Interviewer: The binder covers a patch of loops and short helices near the C-terminus of a thermonuclease family protein from Sphingomonadaceae, a surface that mixes greasy and charged side chains.

The target sequence is: MSSCHAIDGDTLRCGEERIRLVGIDAPELPGHCRPGRMCAPGDPYAATSGLSDMVRSTMPIQRYGVDKYGRTIAALEGTQGDLSCAQLRDGNAIYKPQWDDRLHVARTCPGAMKV

The starting design, a 93-residue minibinder, is: GEDDDEEEDEDDEEDDAEAMVAKLTKNMTAEEIVEIFQEMIKHAEYFSKEQLKAHLIIIKAIIKKIAKSGDAAALKKFKKIAKFLEKQLKKLQ

Predicted structure:
Amino acid sequence: MSSCHAIDGDTLRCGEERIRLVGIDAPELPGHCRPGRMCAPGDPYAATSGLSDMVRSTMPIQRYGVDKYGRTIAALEGTQGDLSCAQLRDGNAIYKPQWDDRLHVARTCPGAMKV
Amino acid sequence: GEDDDEEEDEDDEEDDAEAMVAKLTKNMTAEEIVEIFQEMIKHAEYFSKEQLKAHLIIIKAIIKKIAKSGDAAALKKFKKIAKFLEKQLKKLQ
């Protein structure tokens, strides 16, 4: 997968495709966390910058599906390995087991899910 | 910062948990799922209250799926995992 850049801490745009990283939820920008929703704690700008720093010019991808917003649910491998796992380890996201298609994060980095 | 794209929304649809679990466990045997969760519980003493609750919701839905398949051995193992996580959650309350 080529021409990727981070949109926020768990989403990338790669050309015409929006990629939603499997199994994680990153902090929302101010005003984007809806009342009554459990939103990831932390600094959304740090989470986005952290993801951006790990993007490579070409990244291996495993696609799992498309969500109702047209985003591709996927795993990408960046400079620090699996991007979902790296965001969890860096404290830039929380684990969402209901979004972990084919238990990708659970299989890849079981120690990172504790956050 | 600047955000021109929509943030992710939580799933508001009244989907059955069955469809959700099918996506989570697609193309996996009950034994493979058990092995993943058996590895997961080795880290469960470090899980937050929120993580324990989230995992329990998913495990209970997987238990329902496995019960329909008739795999008694896997079902027994998942019930043990759920019981262990419930004990961990109780310690934090």

How do they fit together?

Designer: All structures and effects of sequence changes here are inferred from computer predictions, not measured. The binder's first helix lies along target Gln98 to Leu103, its second runs from Leu103 toward Lys114, and its third covers Tyr95 and Pro97. Its acidic N-terminal tail makes no steady contact.

Interviewer: Take the mutant with D5N and E10M in the tail and L24M in the first helix. Is it a better binder?

Designer: No, it is predicted to be a far poorer one. Binder Leu24 rests on target Asp100 and makes backbone hydrogen bonds with Arg102 and Leu103. Methionine keeps the Arg102 bond and touches Leu103, but the binder shifts, its Lys23 and Lys26 let go of Arg102, and its Gln51 loses a hydrogen bond to target Tyr95. In the tail, Met10 only grazes target Tyr69. Branched leucine may seat the helix better than flexible methionine, though the swaps aren't separated.

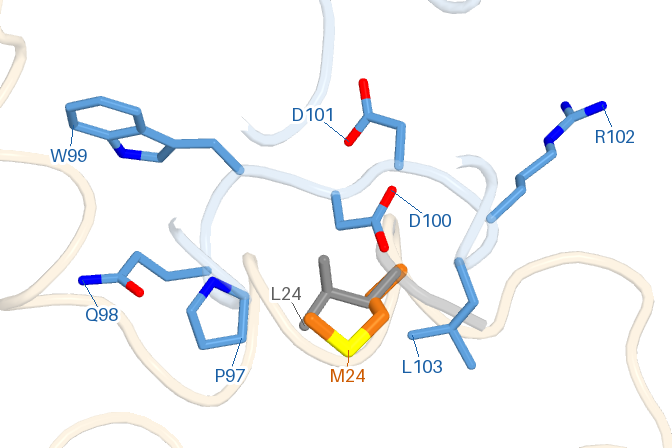
L24M beside target Asp100, Arg102 and Leu103, with the old side chain gray, the new one orange and target residues blue. In every panel, a dashed line is a polar contact in that particular model; the text follows the consensus of the predictions, so the two can differ.

Interviewer: What is the net effect of D16E and M20L, both in the first helix?

Designer: Essentially none is predicted, so the starting design stays. Binder position 16 has no steady contact either way, and Leu20 sits against target Gln98 as methionine does. The pose moves, but either hydrophobic side chain seems to serve.

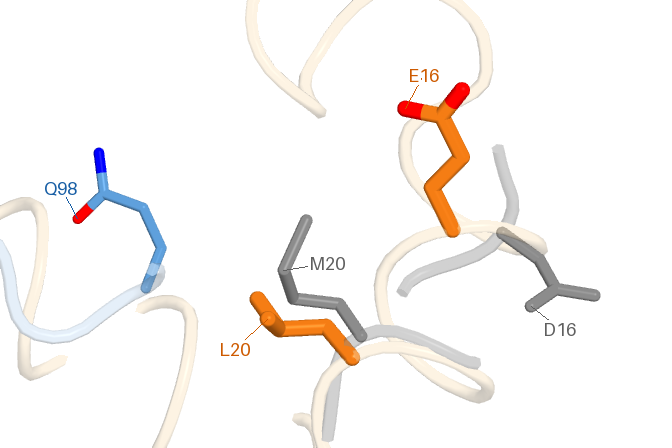
M20L and D16E with target Gln98.

Interviewer: Are the tail swaps D3N and E7M deleterious to binding?

Designer: No, they are modelled as neutral. The pose shifts, but neither position holds the target before or after, so these two negative charges appear dispensable.

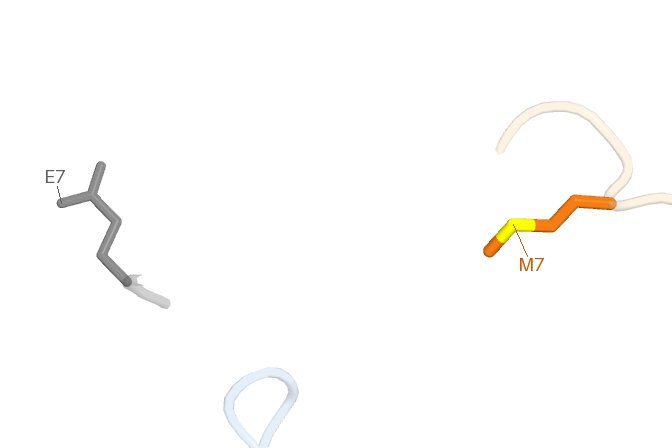
E7M, with the old binder overlaid on the new pose and no target residue near enough to draw.

Interviewer: How do E13K in the first helix and I36R in the second affect the favourability of binding?

Designer: Its predicted favourability drops sharply. Binder Ile36 normally nestles against target Leu103, Ala106 and Arg107, while Glu13 has no steady partner. The mutant has no reliable placement, so I can only infer that arginine spoils a greasy contact and brings positive charge close to Arg107.

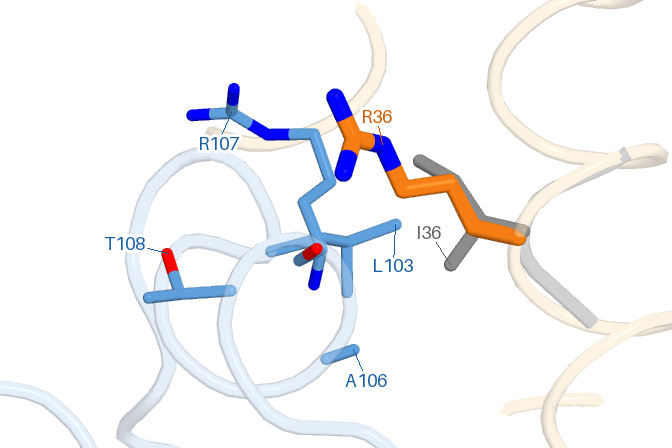
I36R, overlaid on the earlier pose, with target Leu103, Ala106 and Arg107.

Interviewer: Does D16E with F37L and H43Y, both in the second helix, make a better binder?

Designer: No, it is predicted to be on par with the best design so far. Binder Glu16 stays free, and Tyr43 covers target Pro110 and Gly111 as histidine does. The smaller Leu37 no longer reaches target Leu103, and a few other contacts slip as the binder moves. Those losses apparently cost little.

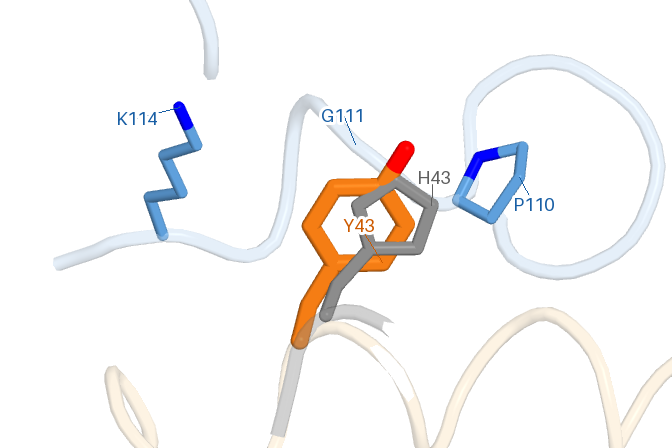
H43Y with target Pro110, Gly111 and Lys114.

Interviewer: What is the net effect of E13R, K23D and L24H, all in the first helix?

Designer: A large predicted loss in binding. Binder Lys23 and Leu24 ordinarily make backbone hydrogen bonds to target Arg102, and this mutant finds no dependable pose. A polar ring may fit poorly in leucine's place, and aspartate may weaken the helix or repel target Asp101. I can't rule out a part for Arg13.

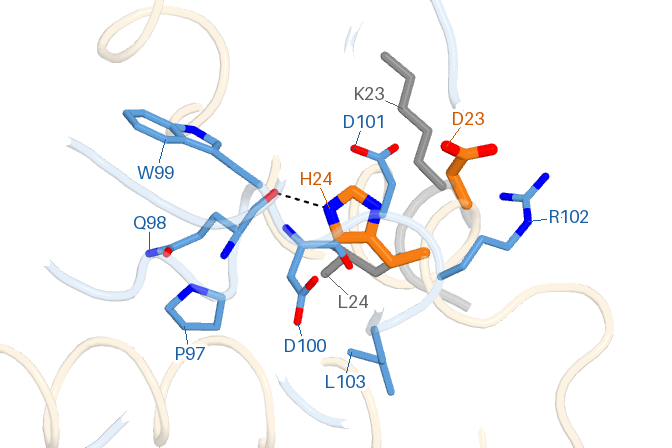
L24H and K23D beside target Asp100, Asp101, Arg102 and Leu103.

Interviewer: Is D3N with E13D deleterious?

Designer: No, the prediction is neutral. Neither binder position holds the target, and a new contact between binder Gln51 and target Tyr95 brings no clear benefit. Position 13 stays acidic here, so this doesn't tell us how it takes a positive charge.

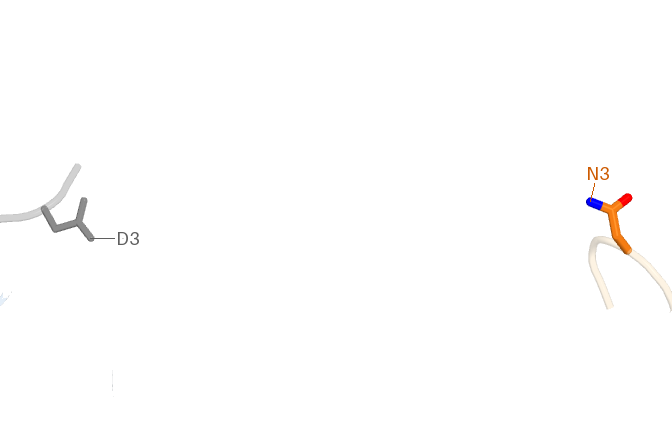
D3N, with the old binder overlaid on the new pose and no target residue within drawing range.

Interviewer: How do D3W, E8W and D11Y in the tail affect the favourability of binding?

Designer: It is computed to be about unchanged. All three formerly free positions find the target in a shifted pose. Trp3 meets target Ile7, Trp8 lies on His32, Cys33 and Arg34 with a backbone hydrogen bond to Tyr69, and Tyr11 hydrogen-bonds to Gln98. Perhaps pinning down a floppy tail costs as much as those contacts earn.

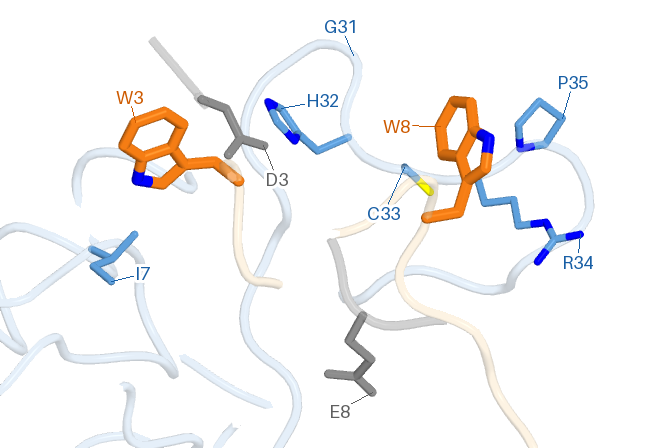
E8W and D3W with target Ile7, His32, Cys33 and Arg34, the old binder overlaid on the new pose.

Interviewer: Is the mutant with E2N and D9N in the tail and Y46K in the second helix a better binder?

Designer: No, it is expected to be poorer. Binder Tyr46 lies against target Lys114, whereas Lys46 only brushes Lys114 and Val115, and binder Phe47 loses Lys114 too as the pose shifts. Neither asparagine finds a partner. Trading a ring that can cradle lysine for a like charge is a plausible cause.

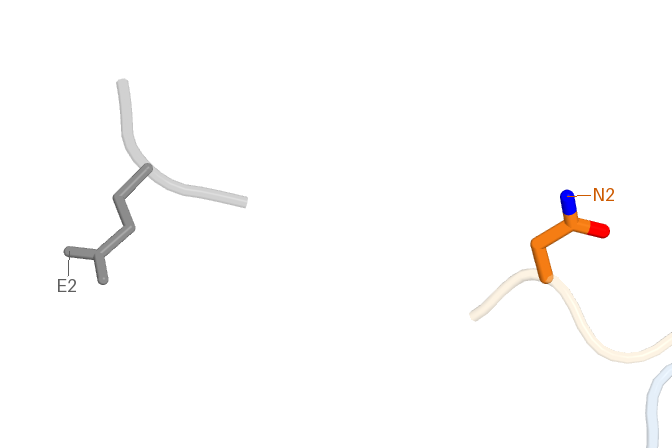
E2N, with the old binder overlaid on the new pose and no target residue close enough to show.

Interviewer: What is the net effect of D5A in the tail and M28F in the loop after the first helix?

Designer: A heavy predicted loss. Binder Met28 tucks against target Arg102 and Leu103, while Asp5 has no steady contact. No trustworthy pose emerges for the mutant, but I suspect a rigid ring cannot fit where methionine bends.

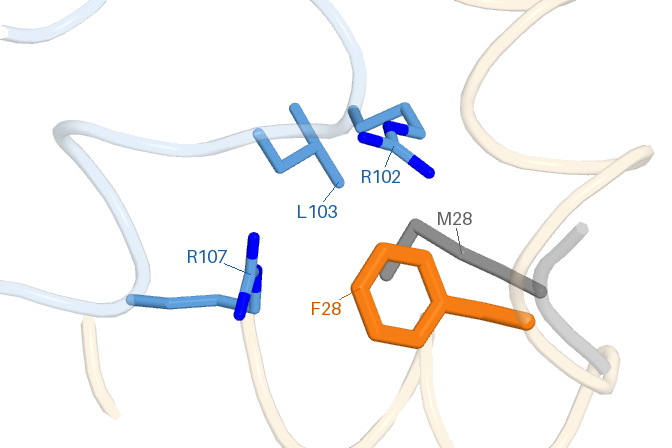
M28F, overlaid on the earlier pose, with target Arg102, Leu103 and Arg107.

Interviewer: Is L24W deleterious together with A54L and H55N in the third helix?

Designer: Yes, severely so in the prediction, and the model cannot place the mutant with confidence. Binder Ala54 ordinarily sits on target Pro97, and His55 on Tyr95. Extra bulk at 24 and 54 could crowd the interface, while Asn55 gives up a ring. Every replacement of Leu24 so far accompanies a large drop, though always alongside other swaps.

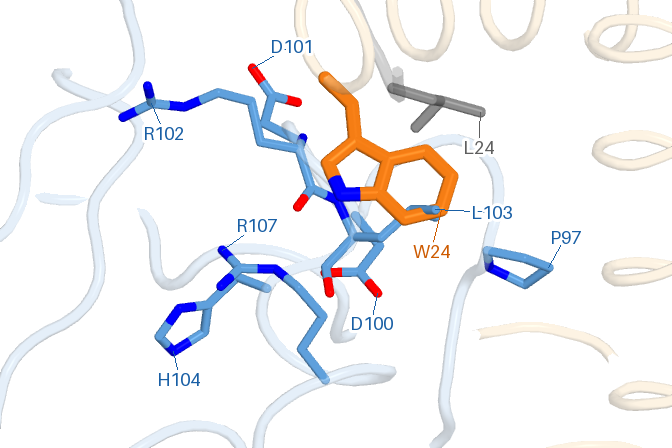
L24W, overlaid on the earlier pose, with target Asp100, Arg102 and Leu103.

Interviewer: How is the favourability of binding affected by D3G in the tail and F47Y in the loop after the second helix?

Designer: It is predicted to go up, and this mutant becomes the best design so far. Binder Tyr47 keeps phenylalanine's contact with target Lys114 and adds Met113. Binder Ser48 gains a backbone hydrogen bond to Lys114, while Gln51 settles on target Tyr95 and Glu8 on Tyr69. Gly3 makes no contact, so tyrosine is the likelier contributor, its polar-tipped ring perhaps suiting the edge of the interface.

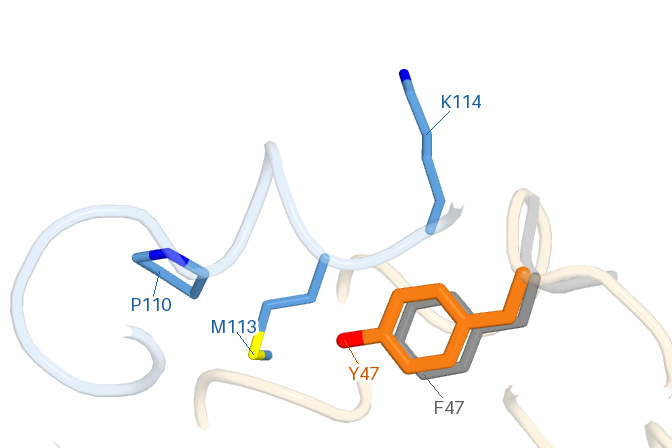
F47Y with target Pro110, Met113 and Lys114.

Interviewer: On that background, does adding D9E in the tail, N27D in the first helix and K65E in the third give a better binder?

Designer: Yes, by the prediction it does, and all three swaps carry forward. In the previous design, binder Asp9 forms a salt bridge with target Arg37. The longer Glu9 instead lies against Lys68 and Tyr69, hydrogen-bonding to the latter, and binder Glu10 takes up Arg37. Asp27 rests on target Arg102, which asparagine only skims, and Glu65 stays free. Binder Asp16 gains target Gln98 and a hydrogen bond to Trp99, though Leu24 and Glu8 shed contacts. Added negative charge plausibly suits these basic target loops.

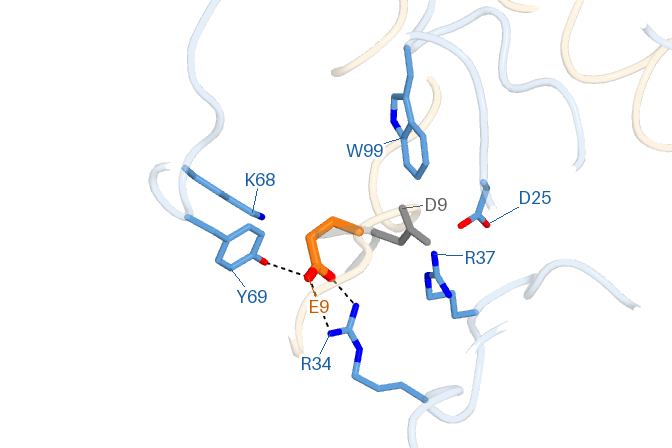
D9E with target Arg37, Lys68 and Tyr69.

Interviewer: What is the net effect of D16E and H43Y with Q51V in the third helix?

Designer: A predicted net loss, so they are left behind. Binder Glu16 keeps the hydrogen bond to target Trp99, and Tyr43 keeps Pro110 and Gly111. Valine, however, cannot make Gln51's hydrogen bond to the backbone of target Tyr95, and retains only Val115. The tail also slips off target Tyr69. Since the other two swaps appear in earlier neutral mutants, Q51V is my main suspect.

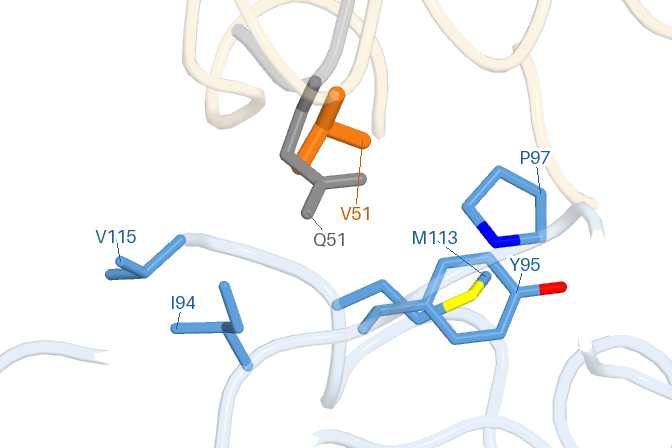
Q51V with target Tyr95, Pro97 and Val115.

Interviewer: Are E10D, D16M and Y46W deleterious?

Designer: Yes, they are modelled as strongly deleterious. Binder Asp10, shorter than glutamate, loses the salt bridge to target Arg37. Met16 touches target Trp99 but forfeits the hydrogen bond, and the bulkier Trp46 hardly meets Lys114. The pose shifts and the tail leaves Tyr69. Each swap weakens something, so I can't single one out.

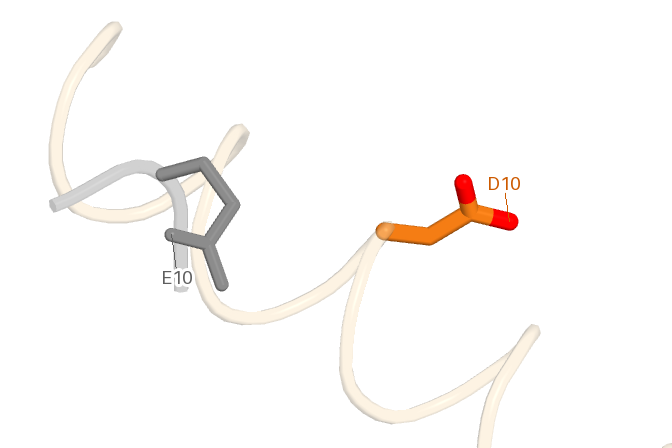
E10D, with the old binder overlaid on the new pose and no target residue near enough to appear.

Interviewer: How do S48N in the loop after the second helix, H55F in the third helix and L75V in the fourth affect the favourability of binding?

Designer: The predicted favourability rises, making this the best design so far. Binder His55 touches only target Tyr95, but Phe55 spans Tyr95, Pro97 and Leu103, and binder Met40 also gains Leu103 in the shifted pose. Asn48 gives up serine's contact with target Val115, and position 75 stays off the interface. The tail loses its Glu9 contact with Tyr69 and its Glu10 contact with Arg37. Filling a greasy patch with a nonpolar ring probably outweighs those losses.

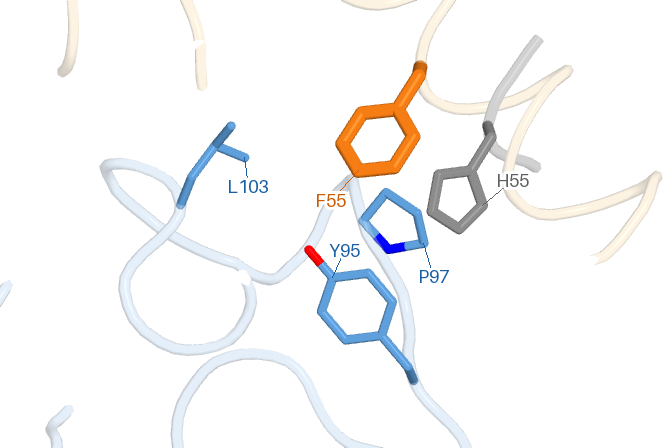
H55F with target Tyr95, Pro97 and Leu103.

Interviewer: Which design is best overall?

Designer: That one, which carries D3G, D9E, N27D, F47Y, S48N, H55F, K65E and L75V. It is predicted to bind far better than the start, with a confidently modelled interface.

Its sequence is: GEGDDEEEEEDDEEDDAEAMVAKLTKDMTAEEIVEIFQEMIKHAEYYNKEQLKAFLIIIKAIIKEIAKSGDAAAVKKFKKIAKFLEKQLKKLQ

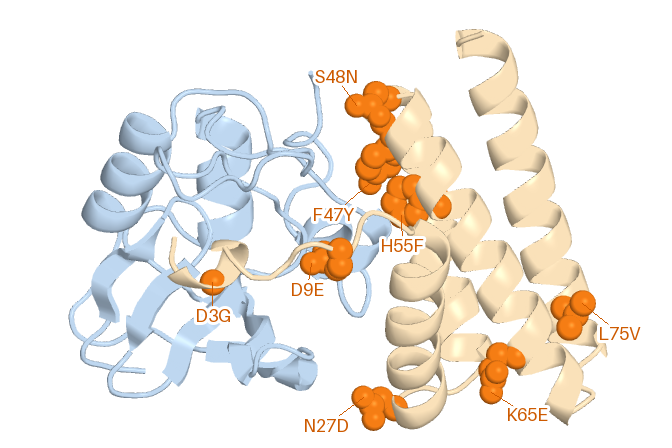
The final complex, with the target pale blue, the binder pale orange and side chains that differ from the start as orange spheres.

Interviewer: So what does this target want from a binder?

Designer: The predictions favor a hydrophobic centre over target Tyr95, Pro97 and Leu103, supplied by binder Ile36, Met40, a small Ala54, Phe55 and Ile58. They favor Leu24 and Met28 against target Arg102, tyrosines at binder 46 and 47 by the target's C-terminal loop, and Gln51 to hydrogen-bond with the backbone of target Tyr95.

Around the rim, they favor complementary polar groups. Binder Asp27 pairs with target Arg102, Lys23 with Asp101 and Glu10 with Lys68, while Asp16 hydrogen-bonds to Trp99. Binder positions 20, 37 and 43 seem to tolerate similar side chains.

Since swaps come in groups, the warnings are inferences too. The predictions argue against replacing Leu24, adding bulk at binder 28, 46 or 54, putting positive charge at 36 or 46, and removing the hydrogen-bonding groups at 16 and 51. Extra aromatic contacts from the loose tail bring no predicted gain.